A binder for this site had to satisfy several kinds of chemistry at once: a strand edge with backbone groups available for hydrogen bonding, and a neighbouring helical surface where leucines and isoleucines lay among polar and charged side chains. Covering the oily parts without stranding the polar ones was the problem. The target was a plasmid stabilization system protein from Flavobacterium, and the binder was a 91-residue miniprotein.

Target sequence: MNYLIKIRKQALLNIEESAEWYKEKQQGLELKFLKDLNSAIDIISKDPEKFQVRYRDVRIKFLKKFDFGIHYIIDENSIHILAVFHTSRSPLK

Starting binder: MRVEFEGDKSGQLLLLLILIPVHSAEGDEEEVDKKIKEAGKVADLYSKARKKGDKKALKKAKKAIKKYVKKNFKDDPDYEEYLEDVEKVLQ

Computed backbone of the complex, before any changes:
């Protein structure tokens, strides 16, 4: 099934802030962060129900190499990426 | 994967989210890193040309991005959709 990925405004701000932080620390590190993020989103798009609901209707997929979680919901044929948080920022319920 | 973005964001971030390869399976890790570095280069070229309002530089950057997409996504079954997504961001 082909899901449409919708990256919401807060998630874009989260990604932009994190990518800029990594770029400032080491040029090229932001690209590795974005690669890890894209790989995780691709996994979500192929099997979005694989990750259990954590709170309300929100599911979390953790990145493999960076300590971030992708917070998302499933809405019919769309996946909404709601936020991208560092794991220490938003403890799980 | 097909991606929509909510709101007005800088073209550089949106380009990187489209251009960075999502295939995790095969390929030389070093070759994937080269593709990612190339994506960063062409997105940066576009961002700088756009910021300066340099029409010649902007035309060159758009050409380089389209060349990157052809080189790296030509064998992807969704190639035409990637090209459409890139063109939307470049406009």
């Amino acid at each position: 099934m082909n899901y449409l990925i919708k990256i919401r405004k807060q998630a874009l701000l989260n990604i932009e802030e994190s990518a800029e932080w990594y770029k400032e620390k080491q040029q090229g590190l932001e690209l590795k962060f974005l690669k890890d993020l894209n790989s995780a989103i691709d996994i979500i798009s192929k099997d979005p129900e694989k990750f259990q609901v954590r709170y309300r209707d929100v599911r979390i997929k953790f990145l493999k190499k960076f300590d971030f979680g992708i917070h998302y919901i499933i809405d019919e044929n769309s996946i909404h990426i709601l936020a991208v948080f560092h794991t220490s920022r938003s403890p799980l319920k | 994967m097909r991606v929509e973005f909510e709101g007005d964001k800088s073209g550089q971030l949106l380009l990187l989210l489209i251009l960075i390869p999502v295939h995790s399976a095969e390929g030389d890790e070093e070759e994937v890193d080269k593709k990612i570095k190339e994506a960063g280069k062409v997105a940066d070229l576009y961002s700088k040309a756009r910021k300066k309002g340099d029409k010649k530089a902007l035309k060159k950057a758009k050409k380089a991005i389209k060349k990157y997409v052809k080189k790296n996504f030509k064998d992807d079954p969704d190639y035409e959709e990637y090209l459409e997504d890139v063109e939307k961001v470049l406009q």

All structures and changes in binding described here came from computation, not measurement. In each round, a script edited the best design so far, called the template, and the variant was compared with it.

## Round 1: Arg2Lys + Asp8Asn + Lys37Met

Binder Arg2, in the first strand, made a backbone hydrogen bond with target Ile5. Asp8, in a loop, and Lys37, in the second helix, had no lasting target contact. Together, the edits greatly improved predicted binding, and the variant became the template.

Lys2 kept the backbone bond, Asn8 grazed target Leu12 and Glu16, and Met37 brushed target Leu31. The binder shifted, bringing its Leu14 against target Leu34 and its Leu15 against target Ile7 and Asn38, while its Leu13 lost contacts. Removing charges near oily surface may have helped, but this round could not separate the edits.

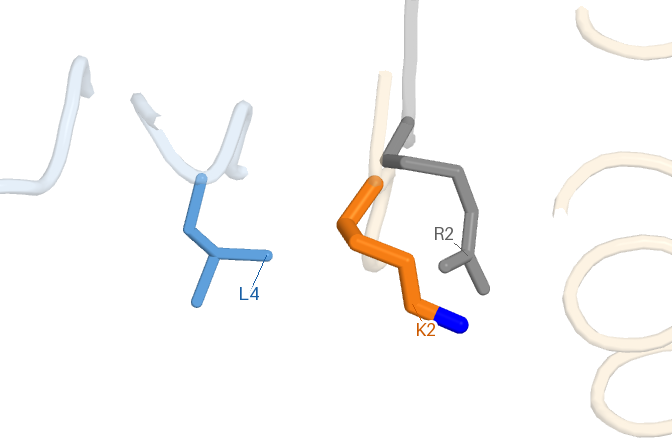
Arg2Lys near target Leu4, with the old side chain gray, the new one orange and target residues blue. Each close-up shows one of several predicted models, with close polar atoms joined by dashes; only those that persist from model to model count as bonds in the text.

## Round 2: Ile18Tyr + Ile36Trp

Binder Ile18, in the first helix, lay against target Leu34, and Ile36, in the second, against target Lys35. The predicted outcome relative to the template was a large loss.

The variant could not be placed reliably on the target. One or both aromatic rings may have been too bulky to fit between the helices.

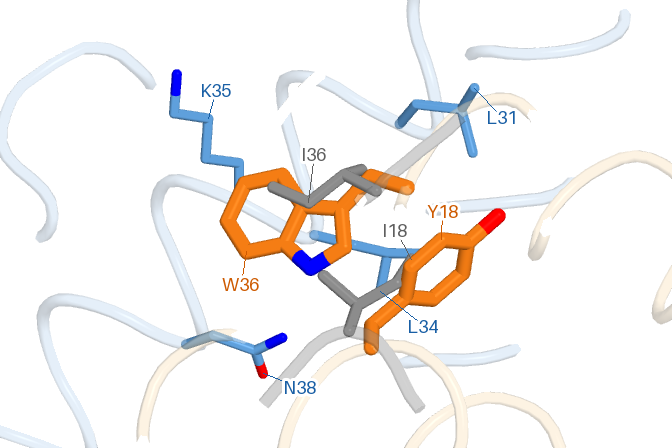
Ile18Tyr + Ile36Trp with target Leu31, Leu34, Lys35 and Asn38.

## Round 3: Val32Thr

Val32, in the binder's second helix, only skimmed target Lys35. With threonine there, the complex was expected to form about as readily, and the template stayed.

Thr32 made no persistent contact, although binder Val22 now reached target Lys35. Threonine resembles valine in shape, and its hydroxyl apparently mattered little at this fringe position.

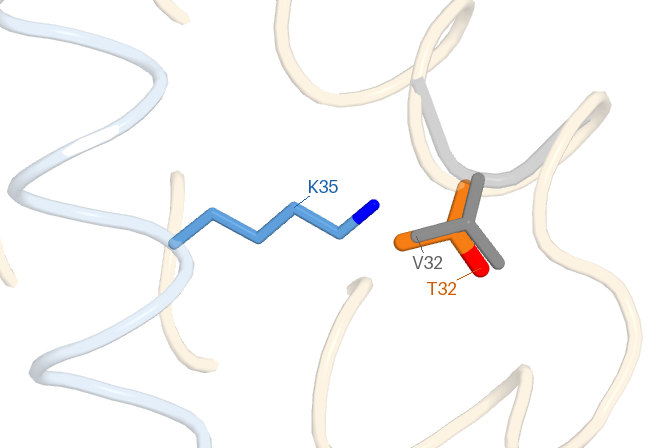
Val32Thr beside target Lys35.

## Round 4: Val22Thr + Val32Ile + Val89Phe

Binder Val22, in the first helix, rested on target Asn38 and Ser39. Val32 skimmed target Lys35, and Val89, in the fourth helix, had no regular contact. In the model, this variant performed far worse than the template.

Thr22 kept only Asn38, Ile32 still grazed Lys35, and Phe89 stayed off the interface. Despite some new packing elsewhere, hydrogen bonds from binder Leu15 to target Asn38 and binder His23 to target Asp42 disappeared. The first helix may have sat less well, though no single edit could be blamed.

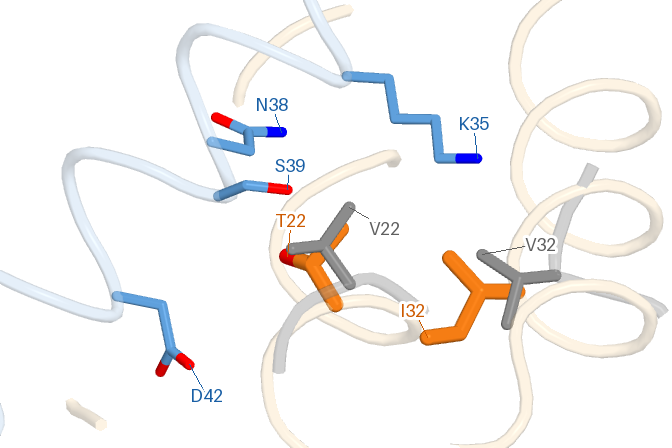
Val22Thr + Val32Ile with target Lys35, Asn38, Ser39 and Asp42.

## Round 5: Met1Tyr + Leu15Phe + Asp33His

Binder Met1 touched target Ile5. Leu15, in the first helix, met target Ile7 and hydrogen-bonded through its backbone to target Asn38, while Asp33, in the second, formed a salt bridge with target Lys35. Carrying these edits, the binder was predicted to bind far worse.

No dependable pose emerged. Crowding by the rings and removal of the charge opposite Lys35 were both plausible causes.

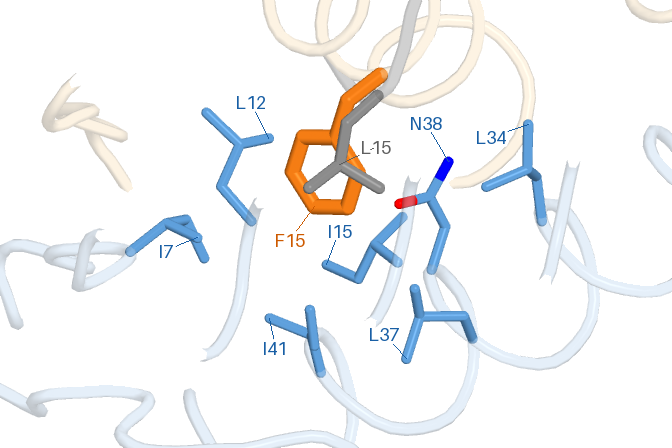
Leu15Phe among target Ile7, Leu12, Ile15, Leu34, Leu37, Asn38 and Ile41.

## Round 6: Leu15Val

Binder Leu15 again began with its contacts to target Ile7 and Asn38. With this edit alone, computed binding improved, and the variant became the template.

Val15 nestled against target Ile15. A shorter hydrophobic side chain probably fitted this recess more comfortably, a reading consistent with the poor showing of the phenylalanine variant.

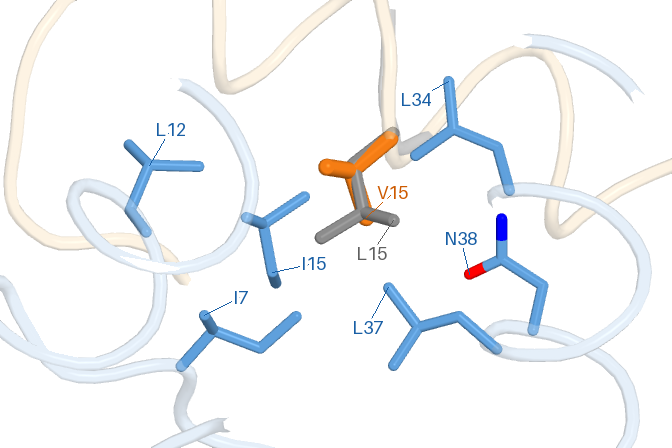
Leu15Val with target Ile7, Leu12, Ile15, Leu34, Leu37 and Asn38.

## Round 7: Glu4Tyr + Leu14Trp

Binder Glu4, in the first strand, leaned on target Leu4 and paired its backbone with target Ile5 and Ile7. Leu14, in the first helix, covered target Leu34. The modelled result was a heavy loss against the template.

Tyr4 preserved the pairing but turned to target Lys6, and Trp14 moved to target Leu31. The new packing apparently did not make up for the old, and losing an acid near Lys6 may also have hurt.

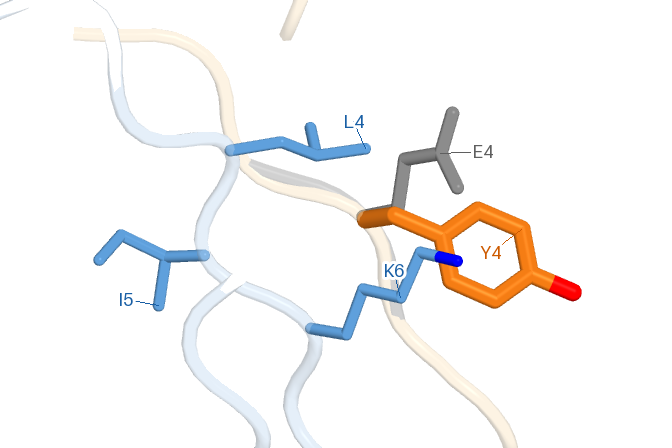
Glu4Tyr beside target Leu4, Ile5 and Lys6.

## Round 8: Glu4Asp + Val22Ala

Binder Glu4 lay along target Leu4, Ile5 and Ile7, and Val22 rested on target Asn38 and Ser39. With both shortened, the complex was predicted to form much less readily.

Its arrangement became uncertain. Aspartate keeps the charge but favors strands less than glutamate, and alanine offers little packing surface, so either could have contributed.

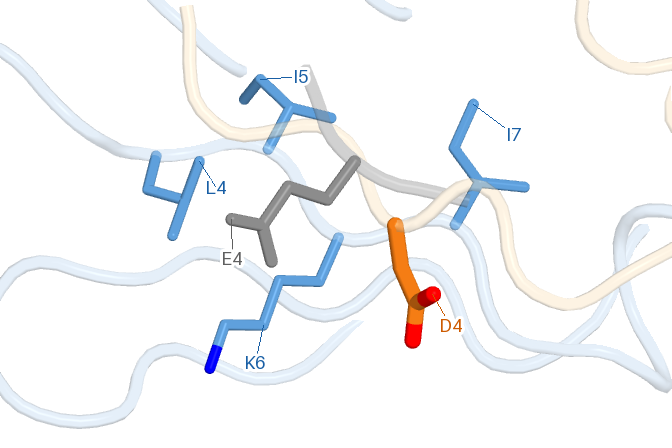
Glu4Asp laid onto the template's pose, with target Leu4, Ile5, Lys6 and Ile7.

## Round 9: Lys2Val + Gly7Ile

Binder Lys2 bonded to the backbone of target Ile5, and Gly7, in the following loop, lightly touched target Leu12. This variant was computed to perform far below the template.

It found no convincing placement. Valine generally suits strands, so suspicion fell on the loop, where isoleucine might not adopt glycine's conformation, but neither edit was tested alone.

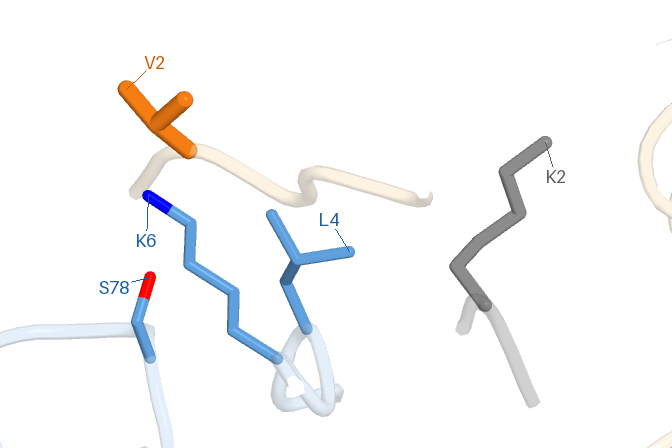
Lys2Val laid onto the template's pose, with target Leu4, Lys6 and Ser78.

## Round 10: Met37Lys

Binder Met37 only brushed target Leu31. With the original lysine restored, the binder was expected to bind far worse.

Lys37 made no stable contact. Binder Met1, Glu6 and Val22 also lost interactions with target Asp42, Lys9 and Ser39, respectively. This reversal supported a role for Met37 in the first round's gain, perhaps in settling the binder's helices, since its slight contact hardly explained so large an effect.

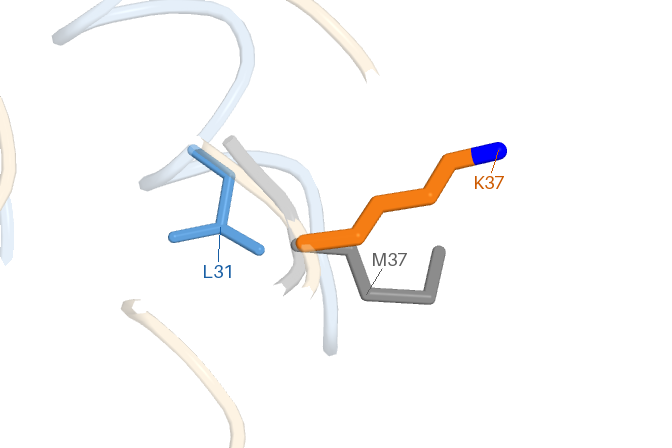
Met37Lys near target Leu31.

## Round 11: Val3Ala

Val3, in the binder's first strand, sat against target Ile5 and Ile7. Predicted binding worsened sharply when it became alanine.

No trustworthy pose remained. Valine's branched side chain both favors a strand and covers oily neighbours, and alanine probably fell short in both roles.

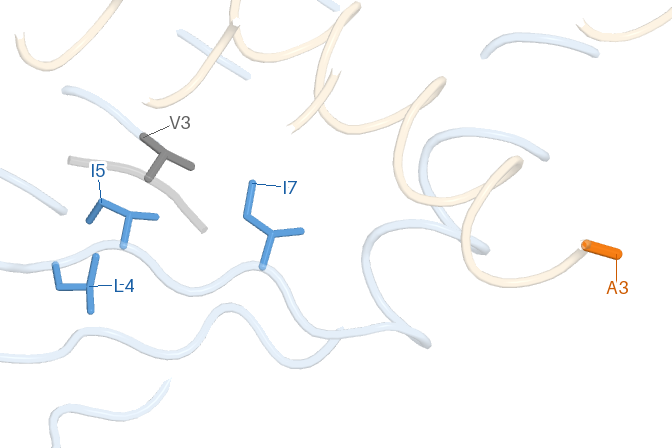
Val3Ala laid onto the template's pose, with target Leu4, Ile5 and Ile7.

## Round 12: Val32Thr

This edit returned on the template containing Val15, where binder Val32 still grazed target Lys35. The computed outcome was a wash, and the edit was not kept.

Thr32 again had no consistent contact, suggesting that this position tolerated a small polar group without profiting from it.

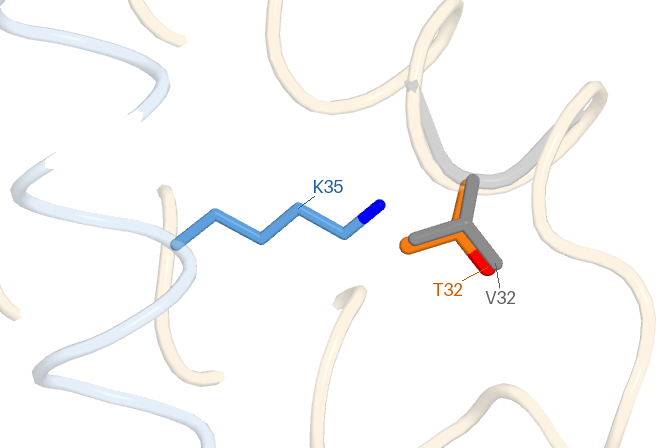
Val32Thr next to target Lys35.

## Round 13: Gly11Met + Ile18Thr

In the binder's first helix, Gly11 hardly reached target Leu12 and Glu16, while Ile18 lay on target Leu34. With both edits, the complex was expected to form more readily, and the variant became the template.

Met11 spread across target Leu12, Ile15 and Glu16, while binder Val15 gave up its contact with Ile15. Thr18 hydrogen-bonded to target Asn38 through both backbone and side chain. Filling an oily gap and partnering an amide could each have helped.

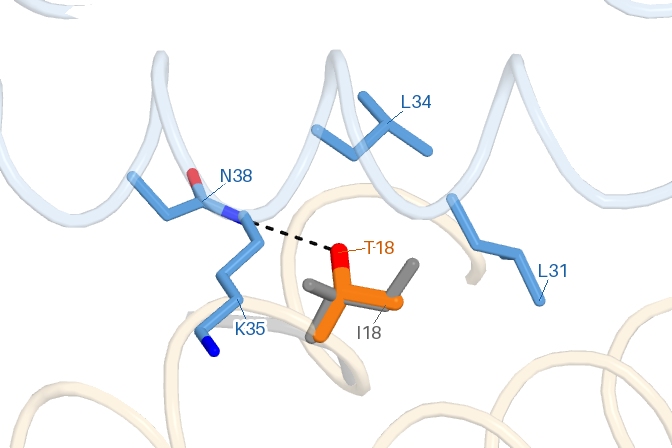
Ile18Thr with target Leu31, Leu34, Lys35 and Asn38.

## Round 14: Glu4Gln + Gly7Trp + Leu14Arg

Binder Glu4 touched target Leu4 and paired with Ile5 and Ile7, Gly7 skimmed target Lys9 and Leu12, and Leu14 covered target Leu34. The variant's predicted performance was far worse than the template's.

Its position on the target was unresolved. A charge facing Leu34, a bulky loop residue and the missing acid were all possible liabilities.

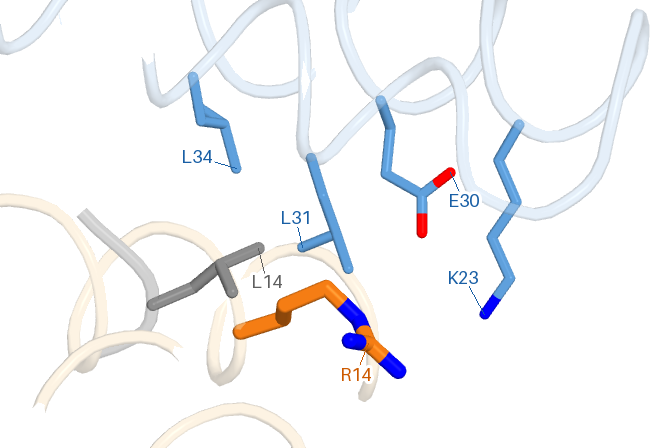
Leu14Arg among target Lys23, Glu30, Leu31 and Leu34.

## Round 15: Val3Leu + Glu6Leu + Glu29Ala

Binder Val3 touched target Ile5 and Ile7. Glu6, in the same strand, lay along target Arg8 and Lys9 and hydrogen-bonded to the backbones of Ile7 and Lys9. Glu29, in the second helix, formed a salt bridge with target Lys35. So edited, the binder was predicted to bind much worse.

It took a different pose, with none of the new residues in sustained contact. Disturbing the strand while removing acids near basic target residues probably undermined the original arrangement.

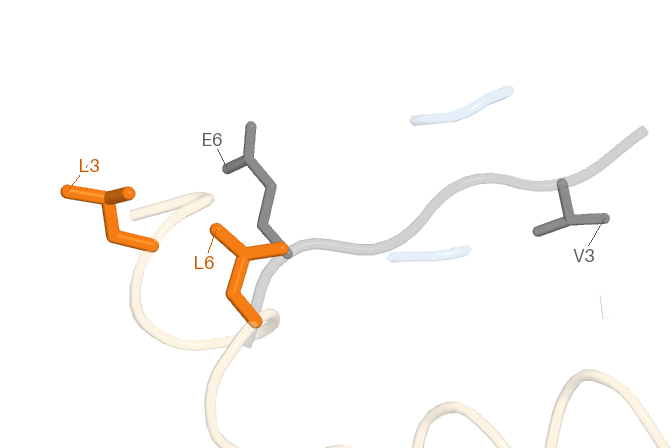
Val3Leu + Glu6Leu, with the old binder laid onto the new pose and no target residue close enough to draw.

## Round 16: Thr18Gln

Binder Thr18 hydrogen-bonded to target Asn38. With glutamine in its place, modelled binding worsened, and the template stood.

Gln18 lay on target Leu34 without those bonds. Binder Leu19 gained contact with target Ile41, but binder Ile36 lost target Leu31. Polarity alone seemed insufficient, since threonine's short reach apparently suited Asn38 better.

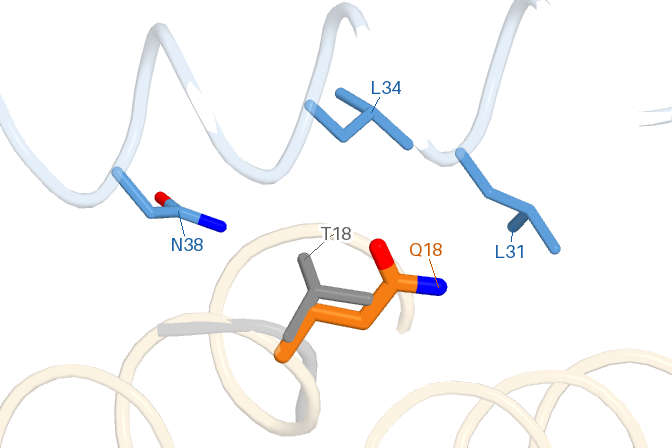
Thr18Gln with target Leu31, Leu34 and Asn38.

## What the predictions favored

The best design came from round 13 and carried Arg2Lys + Asp8Asn + Gly11Met + Leu15Val + Ile18Thr + Lys37Met. Its interface was modelled with confidence, and its predicted binding was far better than the starting binder's.

Final binder: MKVEFEGNKSMQLLVLLTLIPVHSAEGDEEEVDKKIMEAGKVADLYSKARKKGDKKALKKAKKAIKKYVKKNFKDDPDYEEYLEDVEKVLQ

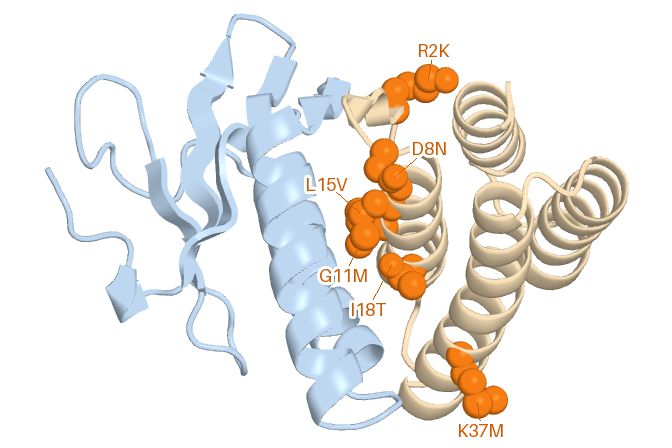
The final complex, with the target pale blue, the binder pale orange and side chains changed from the start as orange spheres.

The predictions favored a binder strand paired with target Ile5 and Ile7, with branched, hydrophobic Val3 over those residues and glutamates at binder positions 4 and 6. On the first helix, they favored flexible Met11 across target Leu12 and Ile15, Leu14 on target Leu34, compact Val15, and a short hydrogen-bonding residue, Thr18, at target Asn38. Binder Val22 and His23 extended that face to target Ser39 and Asp42.

On the second helix, binder Ile36 covered target Leu31, while Glu29 and Asp33 paired with target Lys35 and Asp44 with target Lys23. Methionine was strongly preferred to lysine at binder position 37, whereas position 32 accepted valine or threonine.

The clearest edits to avoid were Val3Ala, Met37Lys and Thr18Gln. Adding aromatic bulk, replacing Gly7 and removing interface acids were also disfavored, though only ever in combination with other edits.